# Editing a minibinder against a strand and helix of a cell wall enzyme

An exposed protein strand offers backbone hydrogen bonds, but water can make those too. A binder must pair with it while fitting the nonpolar patches and charges on either side. That problem arises here on UDP-N-acetylmuramoyl-L-alanyl-D-glutamate synthetase, a peptidoglycan-building enzyme, from a Chloroflexota bacterium. All structures and outcomes below are computed, and none is confirmed by experiment.

Target sequence: MRAGVEGFGGVPHRLELVRTWGGAAWYNDSIATAPERAIAAICAFDEPLVLLLGGRDKKLPWDELATLIHQRVDHVILFGEAADLIERAIRSQASERPYTLARCEDLRQAVQAVAEVVEPGDVVLLSPGGTSFDAFRDFAERGEQYRLWVNELS

Starting binder, 71 residues: MEKEFSLEEQIEILREMMERMKVDSLRIIIPNGKTLEIRKDGVTYDFPDDESARRALNRFANRYLERRARQ

This is the structural model for those sequences.
């Protein structure tokens, strides 16, 4: 078995449904360690989106994701080292529709902030676009912690 | 049915939202690159008399208050 095989032929679910809470479906896509992966995750849904972005930037472009955010996302919650860089990419473009942008220091705070904005029918999507090494061992730990914190919501 | 709030009322509603979210700042991204930013120590906005921005803020404030009332 070669390293990396699990991503294509045997890993079915980058978009793991964690919970329905507040009328919203909360998804774990912690494997999204690059902006292009977050774009793919956003495109999997037609529902209104609440998006958690963050982590550590891999020095990849965020411009295309920012364009998609302006078109599709109702609330953006930023966390981690990349938050400043992501916000600059978002704000460098004009938008035809209003949406919110908030900054959190970490993912736990981000989950709590999302809980204040979700509406029935929303999809909440953790698809960070950055690596987890600013706060976690790996993206699997980030995903497990997200699951725990989402399940703690009351 | 949507209530009409003054800008000052909208700002206070959004400040309460920021405080409940426990974030240091909250921005509303508005058409044509306009923003309203609420921080612990103040508020900044750069829109002149933009009707679309005012309606977006009013809708947001109404939705927030409706959700909070259902607690």
């Amino acid at each position: 078995m070669r390293a990396g095989v699990e991503g294509f032929g045997g890993v079915p679910h980058r978009l793991e449904l964690v919970r329905t809470w507040g009328g919203a479906a909360w998804y774990n896509d912690s494997i999204a360690t690059a902006p292009e992966r977050a774009i793919a995750a956003i495109c999997a849904f037609d529902e209104p989106l609440v998006l958690l972005l963050g982590g550590r930037d891999k020095k990849l472009p965020w411009d295309e994701l920012a364009t998609l955010i302006h078109q599709r996302v109702d609330h953006v919650i930023l966390f981690g080292e990349a938050a400043d860089l992501i916000e600059r990419a978002i704000r460098s473009q004009a938008s035809e529709r209003p949406y919110t942008l908030a900054r959190c220091e970490d993912l736990r705070q981000a989950v709590q902030a999302v809980a204040e904005v979700v509406e029935p029918g929303d999809v909440v999507l953790l698809s960070p676009g950055g690596t987890s090494f600013d706060a976690f061992r790996d993206f699997a730990e980030r995903g497990e912690q997200y699951r725990l914190w989402v399940n703690e919501l009351s | 049915m949507e209530k009409e709030f003054s800008l000052e009322e909208q700002i206070e509603i959004l400040r309460e939202m920021m405080e409940r979210m426990k974030v240091d700042s909250l921005r509303i991204i508005i058409p044509n690159g306009k923003t309203l930013e609420i921080r612990k120590d103040g508020v900044t906005y750069d829109f002149p008399d933009d009707e679309s921005a005012r309606r977006a803020l009013n809708r947001f404030a109404n939705r927030y208050l409706e959700r909070r009332a259902r607690q």

The binder's first strand pairs with target Tyr99 and Leu101. Its first helix meets the target helix bearing Ala113, Glu116 and Val117, while its second reaches target Pro98, Thr100 and Glu119. Each design edits the current lead, the best binder so far, and is compared with it.

## Design 1: arginine 27 to phenylalanine, arginine 63 to tyrosine

There is reason to expect that these edits make binding weaker. In the current lead, the starting binder, Arg27 on the first strand forms a salt bridge with target Glu87, and Arg63 on the second helix forms one with target Glu119. Neutral rings can supply neither. No reliable complex is predicted, so the cause is uncertain. Both edits are dropped.

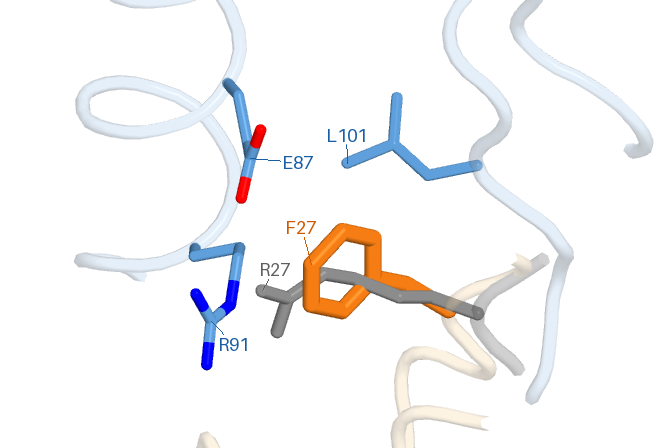
Arginine 27 to phenylalanine near target Glu87, Arg91 and Leu101, with the old side chain gray, the new one orange and target residues blue. In every panel, a dashed line is a polar contact in that particular model; only those that persist from model to model count as bonds in the text.

## Design 2: methionine 21 to lysine, proline 31 to glycine, arginine 63 to glutamate

These edits leave a much weaker binder in the prediction, with no dependable placement, and are discarded. Each has a plausible cost. Lysine brings charge where Met21, on the first helix, rests against nonpolar target Ala113 and Val117. Glycine removes the ring that meets target Pro98, and glutamate may repel target Glu119.

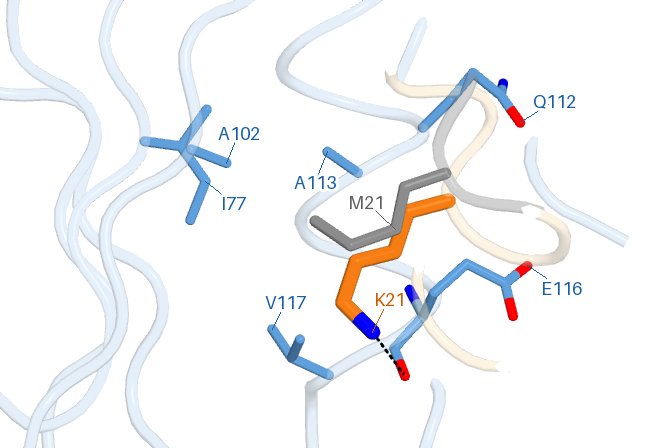
Methionine 21 to lysine near target Ala113, Glu116 and Val117.

## Design 3: arginine 20 to proline, lysine 22 to phenylalanine, isoleucine 28 to valine

This combination yields a binder predicted to grip far less firmly than the current lead, and it is rejected. Its position on the target is unresolved. Proline cannot keep Arg20's salt bridge to target Glu116 and may distort the first helix. Phenylalanine adds bulk to the loop beside target Gln109, while valine shortens the side chain against target Thr100. Their effects cannot be separated.

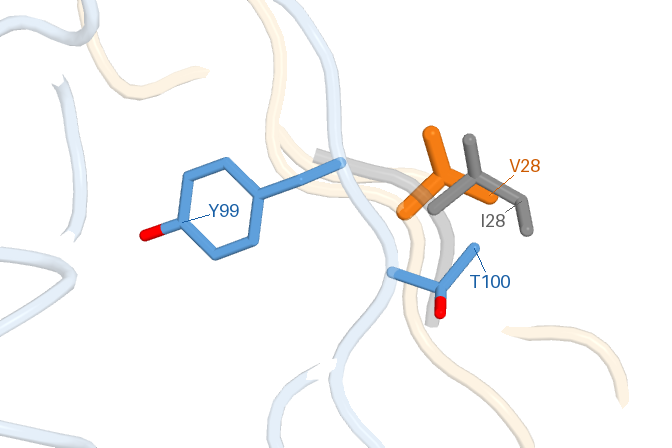
Isoleucine 28 to valine near target Tyr99 and Thr100.

## Design 4: valine 23 to leucine, isoleucine 28 to leucine

This variant behaves, in the model, much like the current lead, which stays. Loop residue Val23 rests on target Ala102, whereas leucine only grazes that residue and its neighbors. Leu28 keeps the contact with target Thr100. Modest changes in aliphatic shape appear tolerable here.

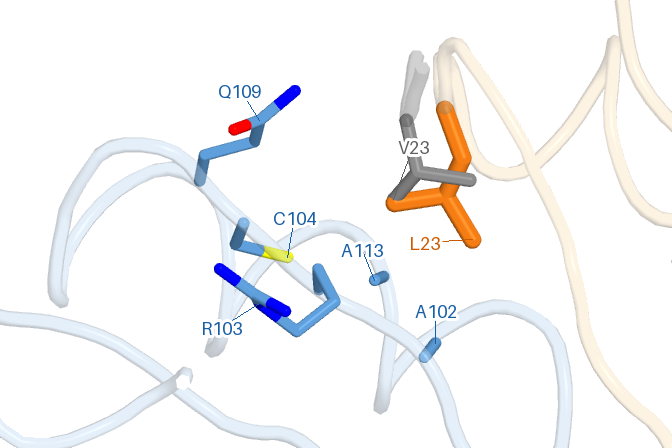
Valine 23 to leucine near target Ala102, Arg103, Cys104, Gln109 and Ala113.

## Design 5: arginine 27 to tyrosine

The binder is altered by arginine 27 to tyrosine, and its predicted grip stays about as it was. The salt bridge to target Glu87 disappears, but so does the close approach to like-charged target Arg91, and these effects may cancel. Tyrosine retains the packing against target Arg91 and Leu101 and the backbone bond to the latter. The current lead keeps arginine.

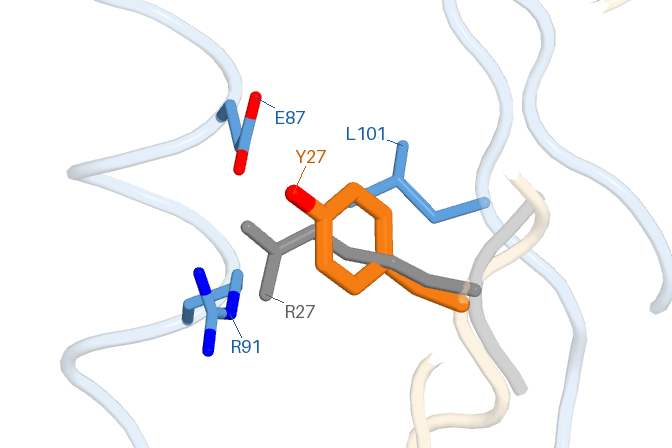
Arginine 27 to tyrosine near target Glu87, Arg91 and Leu101.

## Design 6: arginine 27 to tyrosine, proline 31 to phenylalanine, arginine 67 to serine

This variant is predicted to keep roughly the affinity of the current lead and does not replace it. Tyr27 now hydrogen bonds to target Glu87 and Arg91, and Phe31 touches target Glu96 as well as Pro98. Short Ser67, on the second helix, loses arginine's bonds to the backbone of target Ala115, Glu116 and Val118. Gains may offset losses.

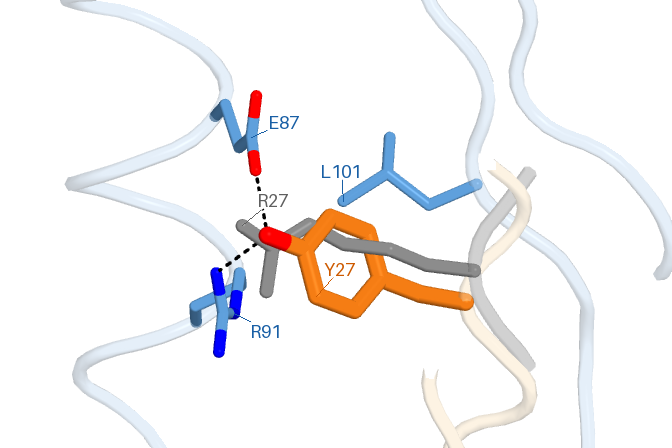
Arginine 27 to tyrosine beside target Glu87, Arg91 and Leu101.

## Design 7: phenylalanine 5 to leucine, isoleucine 29 to proline, phenylalanine 60 to tyrosine

There is reason to expect that these edits make binding much weaker, and the set is discarded. No credible complex emerges. In the current lead, Phe5 has no lasting target contact, Phe60 lies against target His75 and Thr100, and Ile29 pairs its backbone with target Tyr99. Proline is the likeliest cause, since it lacks an amide hydrogen and fits poorly in a paired strand.

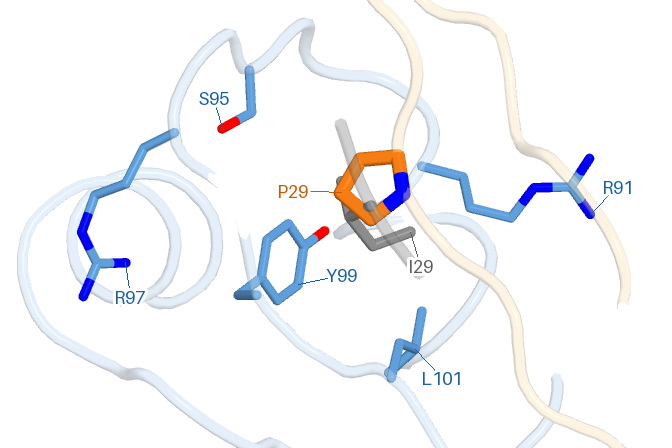
Isoleucine 29 to proline near target Arg97, Tyr99 and Leu101.

## Design 8: methionine 21 to tyrosine, lysine 22 to arginine

The pair leaves a far weaker predicted binder, without a trustworthy docking position, and is dropped. Arginine preserves the charge of Lys22, whose hydrogen bond to target Gln109 involves backbone. Tyrosine is the larger change: its rigid ring may not fit where flexible methionine meets target Ala113 and Val117.

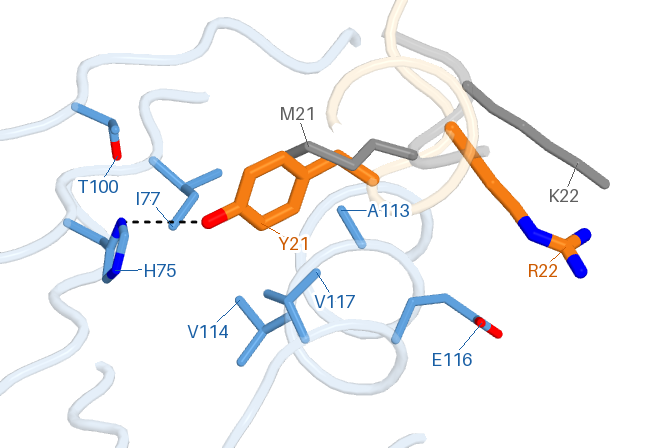
Methionine 21 to tyrosine and lysine 22 to arginine, with target Ala113, Glu116 and Val117.

## Design 9: phenylalanine 60 to tyrosine

Phenylalanine 60 to tyrosine yields a binder predicted to grip more firmly, and it becomes the current lead. This second-helix ring keeps its contact with target Thr100, trades target His75 for Pro98 and Tyr99, and gains hydrogen bonds to the backbone of those two residues. The added hydroxyl probably anchors the ring to the target strand. The same edit was present in design 7, where its companions apparently masked the benefit.

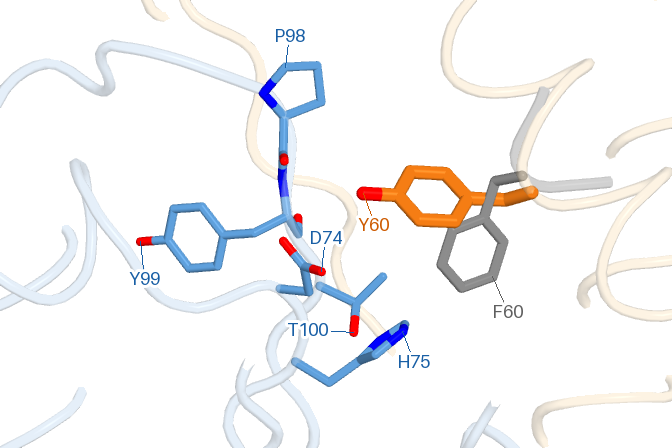
Phenylalanine 60 to tyrosine near target His75, Pro98, Tyr99 and Thr100.

## Design 10: valine 23 to tyrosine

The valine 23 to tyrosine variant behaves as a severely compromised binder in the model, and is rejected. The valine contact with target Ala102 gives way to a complex too uncertain to interpret. Since leucine was tolerated, this loop position probably has room for a modest aliphatic group but not a large, polar-tipped ring.

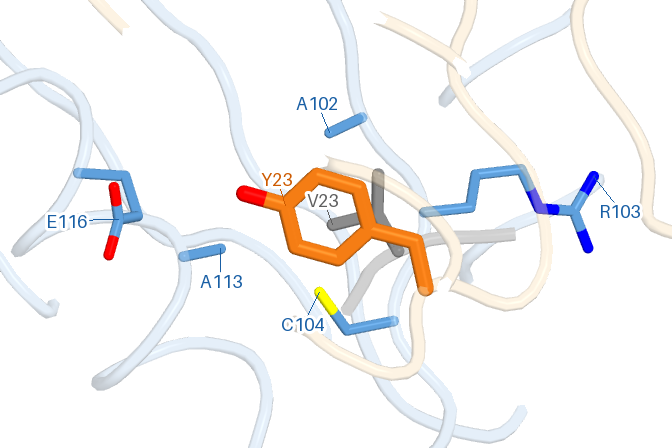
Valine 23 to tyrosine near target Ala102, Arg103 and Ala113.

## Design 11: valine 23 to alanine, tyrosine 60 to tryptophan, arginine 70 to histidine

These edits alter the binder so that its predicted grip loosens, and they are set aside. Trp60 still meets target Thr100 but loses tyrosine's hydrogen bonds and packing at target Pro98 and Tyr99, a plausible cause. Ala23 only brushes target Ala102 and Arg103, although binder Ser25 gains a backbone bond to the latter. His70 gives up a marginal contact with target Pro120.

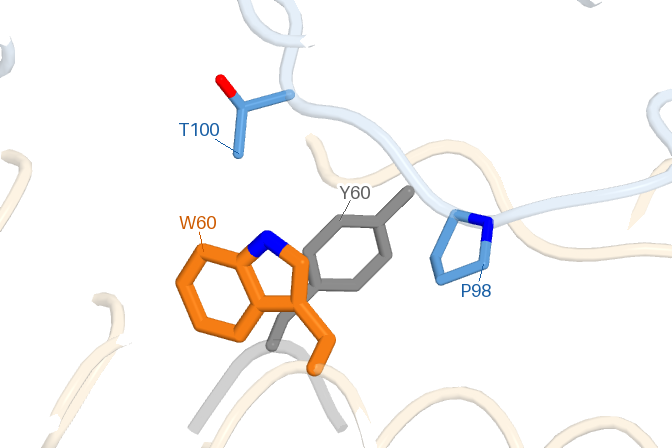
Tyrosine 60 to tryptophan near target Pro98 and Thr100, with the old binder laid onto the new pose.

## Design 12: arginine 27 to lysine, arginine 63 to leucine

This variant is predicted to lose affinity, so the current lead stands. Lys27 keeps the salt bridge to target Glu87 but approaches like-charged target Arg103. Leu63 exchanges the salt bridge to target Glu119 for contact with target Pro98. The whole binder shifts and its Ala56 leaves that proline, so the cost may extend beyond the edited positions.

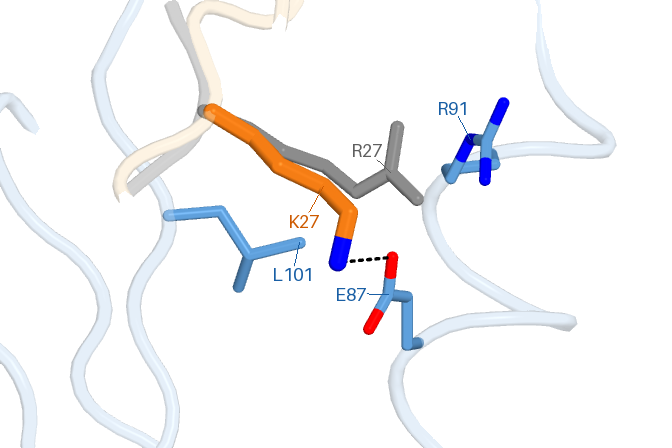
Arginine 27 to lysine near target Glu87, Arg91 and Leu101.

## Design 13: arginine 20 to methionine, isoleucine 28 to leucine, arginine 70 to tyrosine

There is reason to expect that this trio makes binding weaker, and it is not retained. Met20 touches target Glu116 but cannot form arginine's salt bridge. Leu28 moves from target Thr100 to Tyr99, Tyr70 finds no steady partner, and binder Pro31 and Ala56 lose target Pro98. Because Leu28 was tolerated earlier, the missing charge is a reasonable suspect.

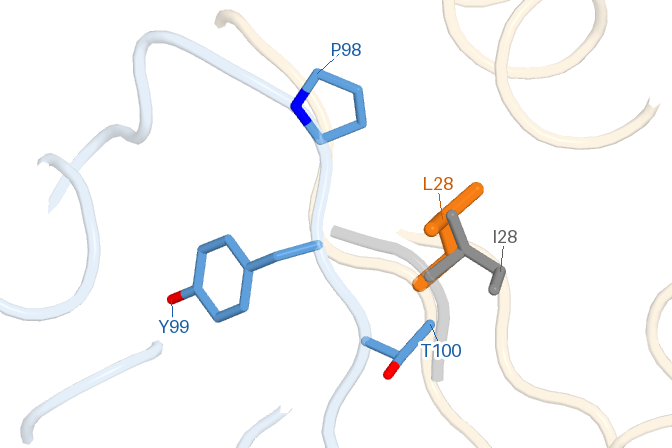
Isoleucine 28 to leucine near target Pro98, Tyr99 and Thr100.

## Design 14: valine 23 to alanine, aspartate 24 to lysine, arginine 63 to lysine

These edits leave a much stronger predicted binder, and all three enter the current lead. At the start of the first strand, Lys24 keeps aspartate's backbone bond to target Arg103, packs against it, and adds a salt bridge to target Glu105. Reversing this charge suits the acidic neighbor.

Ala23 makes only light contact, but binder Ser25 again bonds to the backbone of target Arg103, suggesting that a small side chain lets the strands pair further. Lys63 scarcely reaches target Glu119, which forms a salt bridge with binder Arg70 instead. No edit can be credited alone.

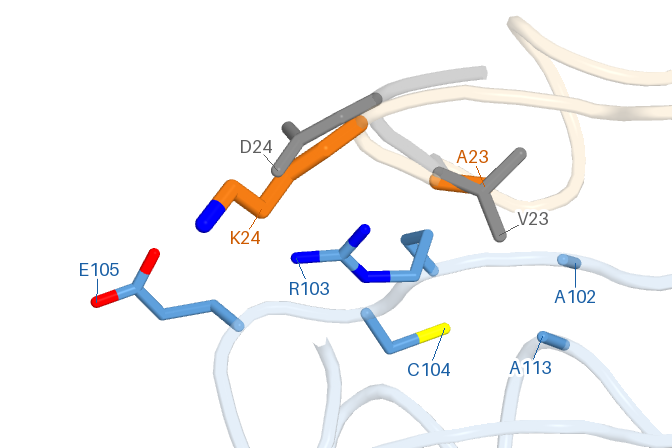
Valine 23 to alanine and aspartate 24 to lysine near target Ala102, Arg103 and Glu105.

## Design 15: lysine 22 to glycine, proline 48 to glutamine

The pair yields a binder predicted to grip more firmly, and both edits are carried forward. Gly22 only skims target Gln109, which lysine packed against, and loop position 48 has no steady target contact before or after. The contacts do not explain the gain, though glycine may ease the turn from helix to strand.

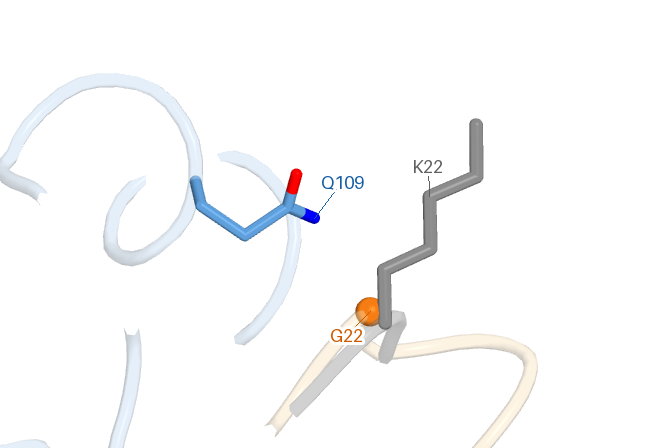
Lysine 22 to glycine near target Gln109.

## Design 16: methionine 21 to isoleucine

The methionine 21 to isoleucine variant behaves as a badly compromised binder in the prediction, and methionine stays. Isoleucine still touches target Ala113 and Glu116, but loses the packing against target Val117 and the backbone hydrogen bond to target Gln109. Nonpolar character alone is apparently insufficient. A long, flexible, unbranched chain seems to fit, consistent with the earlier lysine and tyrosine designs if the site also rejects charge.

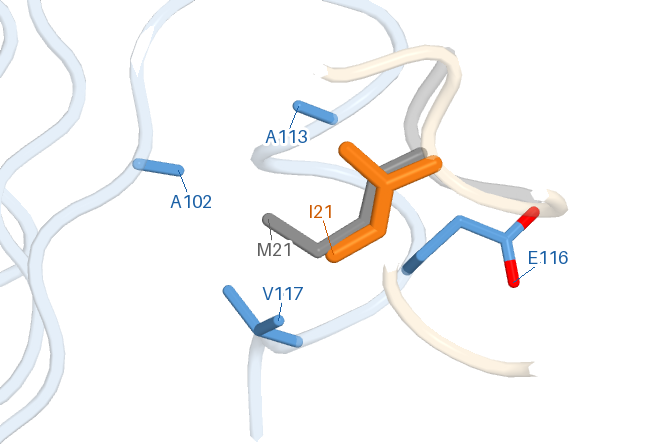
Methionine 21 to isoleucine near target Ala113, Glu116 and Val117.

## Design 17: tyrosine 64 to tryptophan

The binder is altered by tyrosine 64 to tryptophan, with its predicted grip essentially unchanged. The larger ring on the second helix lies against target Glu116, which tyrosine hardly reached, but binder Arg20 stops packing there. One contact seems to replace another, and the edit is not adopted.

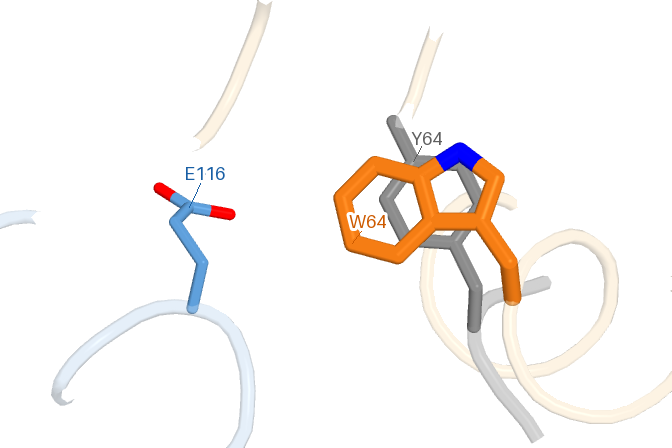
Tyrosine 64 to tryptophan beside target Glu116.

## Design 18: serine 52 to aspartate, tyrosine 64 to tryptophan

This variant is expected to keep about the affinity of the current lead, which remains in place. Trp64 repeats the exchange at target Glu116, and Asp52, like the serine it replaces, makes no persistent target contact. Binder Arg67 trades its salt bridge with target Glu119 for bonds to the backbone of target Ala115 and Val118, with no evident net benefit.

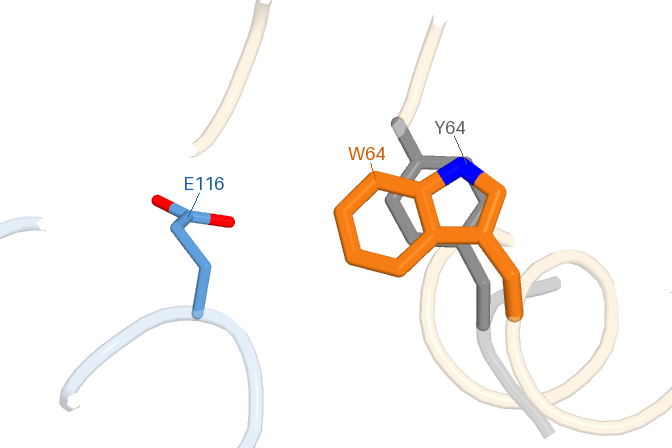
Tyrosine 64 to tryptophan near target Glu116.

## Design 19: isoleucine 30 to leucine, asparagine 32 to lysine, alanine 56 to aspartate

There is reason to expect that these edits make binding neither stronger nor weaker, and none is kept. Leu30, like isoleucine, only grazes the target. Lys32 preserves a backbone bond to target Ser95, which needs no particular side chain, and Asp56 maintains the contact with target Pro98. These positions appear tolerant.

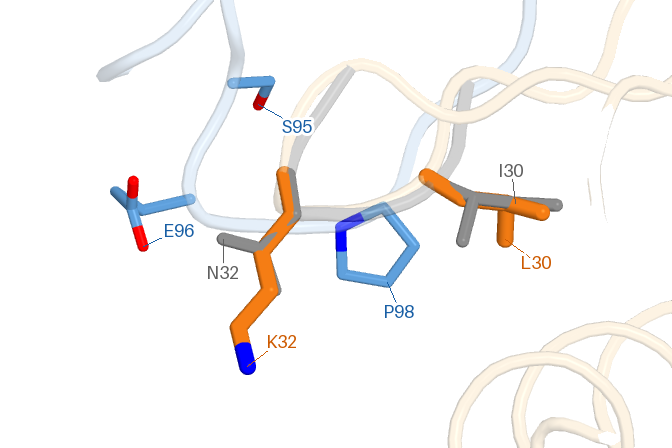
Asparagine 32 to lysine and isoleucine 30 to leucine near target Ser95, Glu96 and Pro98.

## What the target wants from a binder

The best binder overall is design 15, predicted to bind far better than the start through a confidently modelled interface. It carries Gly22, Ala23, Lys24, Gln48, Tyr60 and Lys63.

Final sequence: MEKEFSLEEQIEILREMMERMGAKSLRIIIPNGKTLEIRKDGVTYDFQDDESARRALNRYANKYLERRARQ

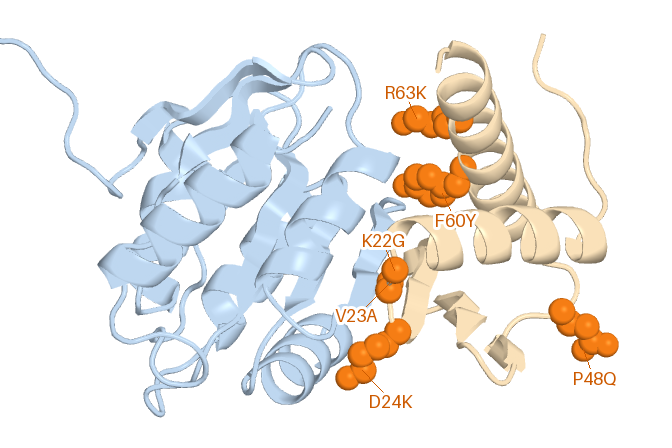
The final complex, with the target pale blue, the binder pale orange and side chains that differ from the start as orange spheres.

The predictions favor extended backbone pairing, with binder residues 24 and 25 meeting target Arg103, 27 meeting target Leu101, 29 meeting target Tyr99 and 32 meeting target Ser95. Two binder side chains have the clearest support from single edits: flexible Met21 against target Ala113 and Val117, and Tyr60, which combines packing with hydrogen bonds at target Pro98 and Tyr99.

With less certainty, because the edits came in groups, the predictions favor small residues at binder positions 22 and 23 and positive charges facing the target's glutamates: Arg20 at Glu116, Lys24 at Glu105, and Lys63, Arg67 and Arg70 around Glu119. Binder position 27, beside both an acid and a base, accepts arginine or tyrosine.

The predictions argue against isoleucine at binder position 21 and tyrosine at 23. They also suggest avoiding charge or a ring at 21, proline at 20 or 29, tryptophan at 60, and loss of the positive charge at 63.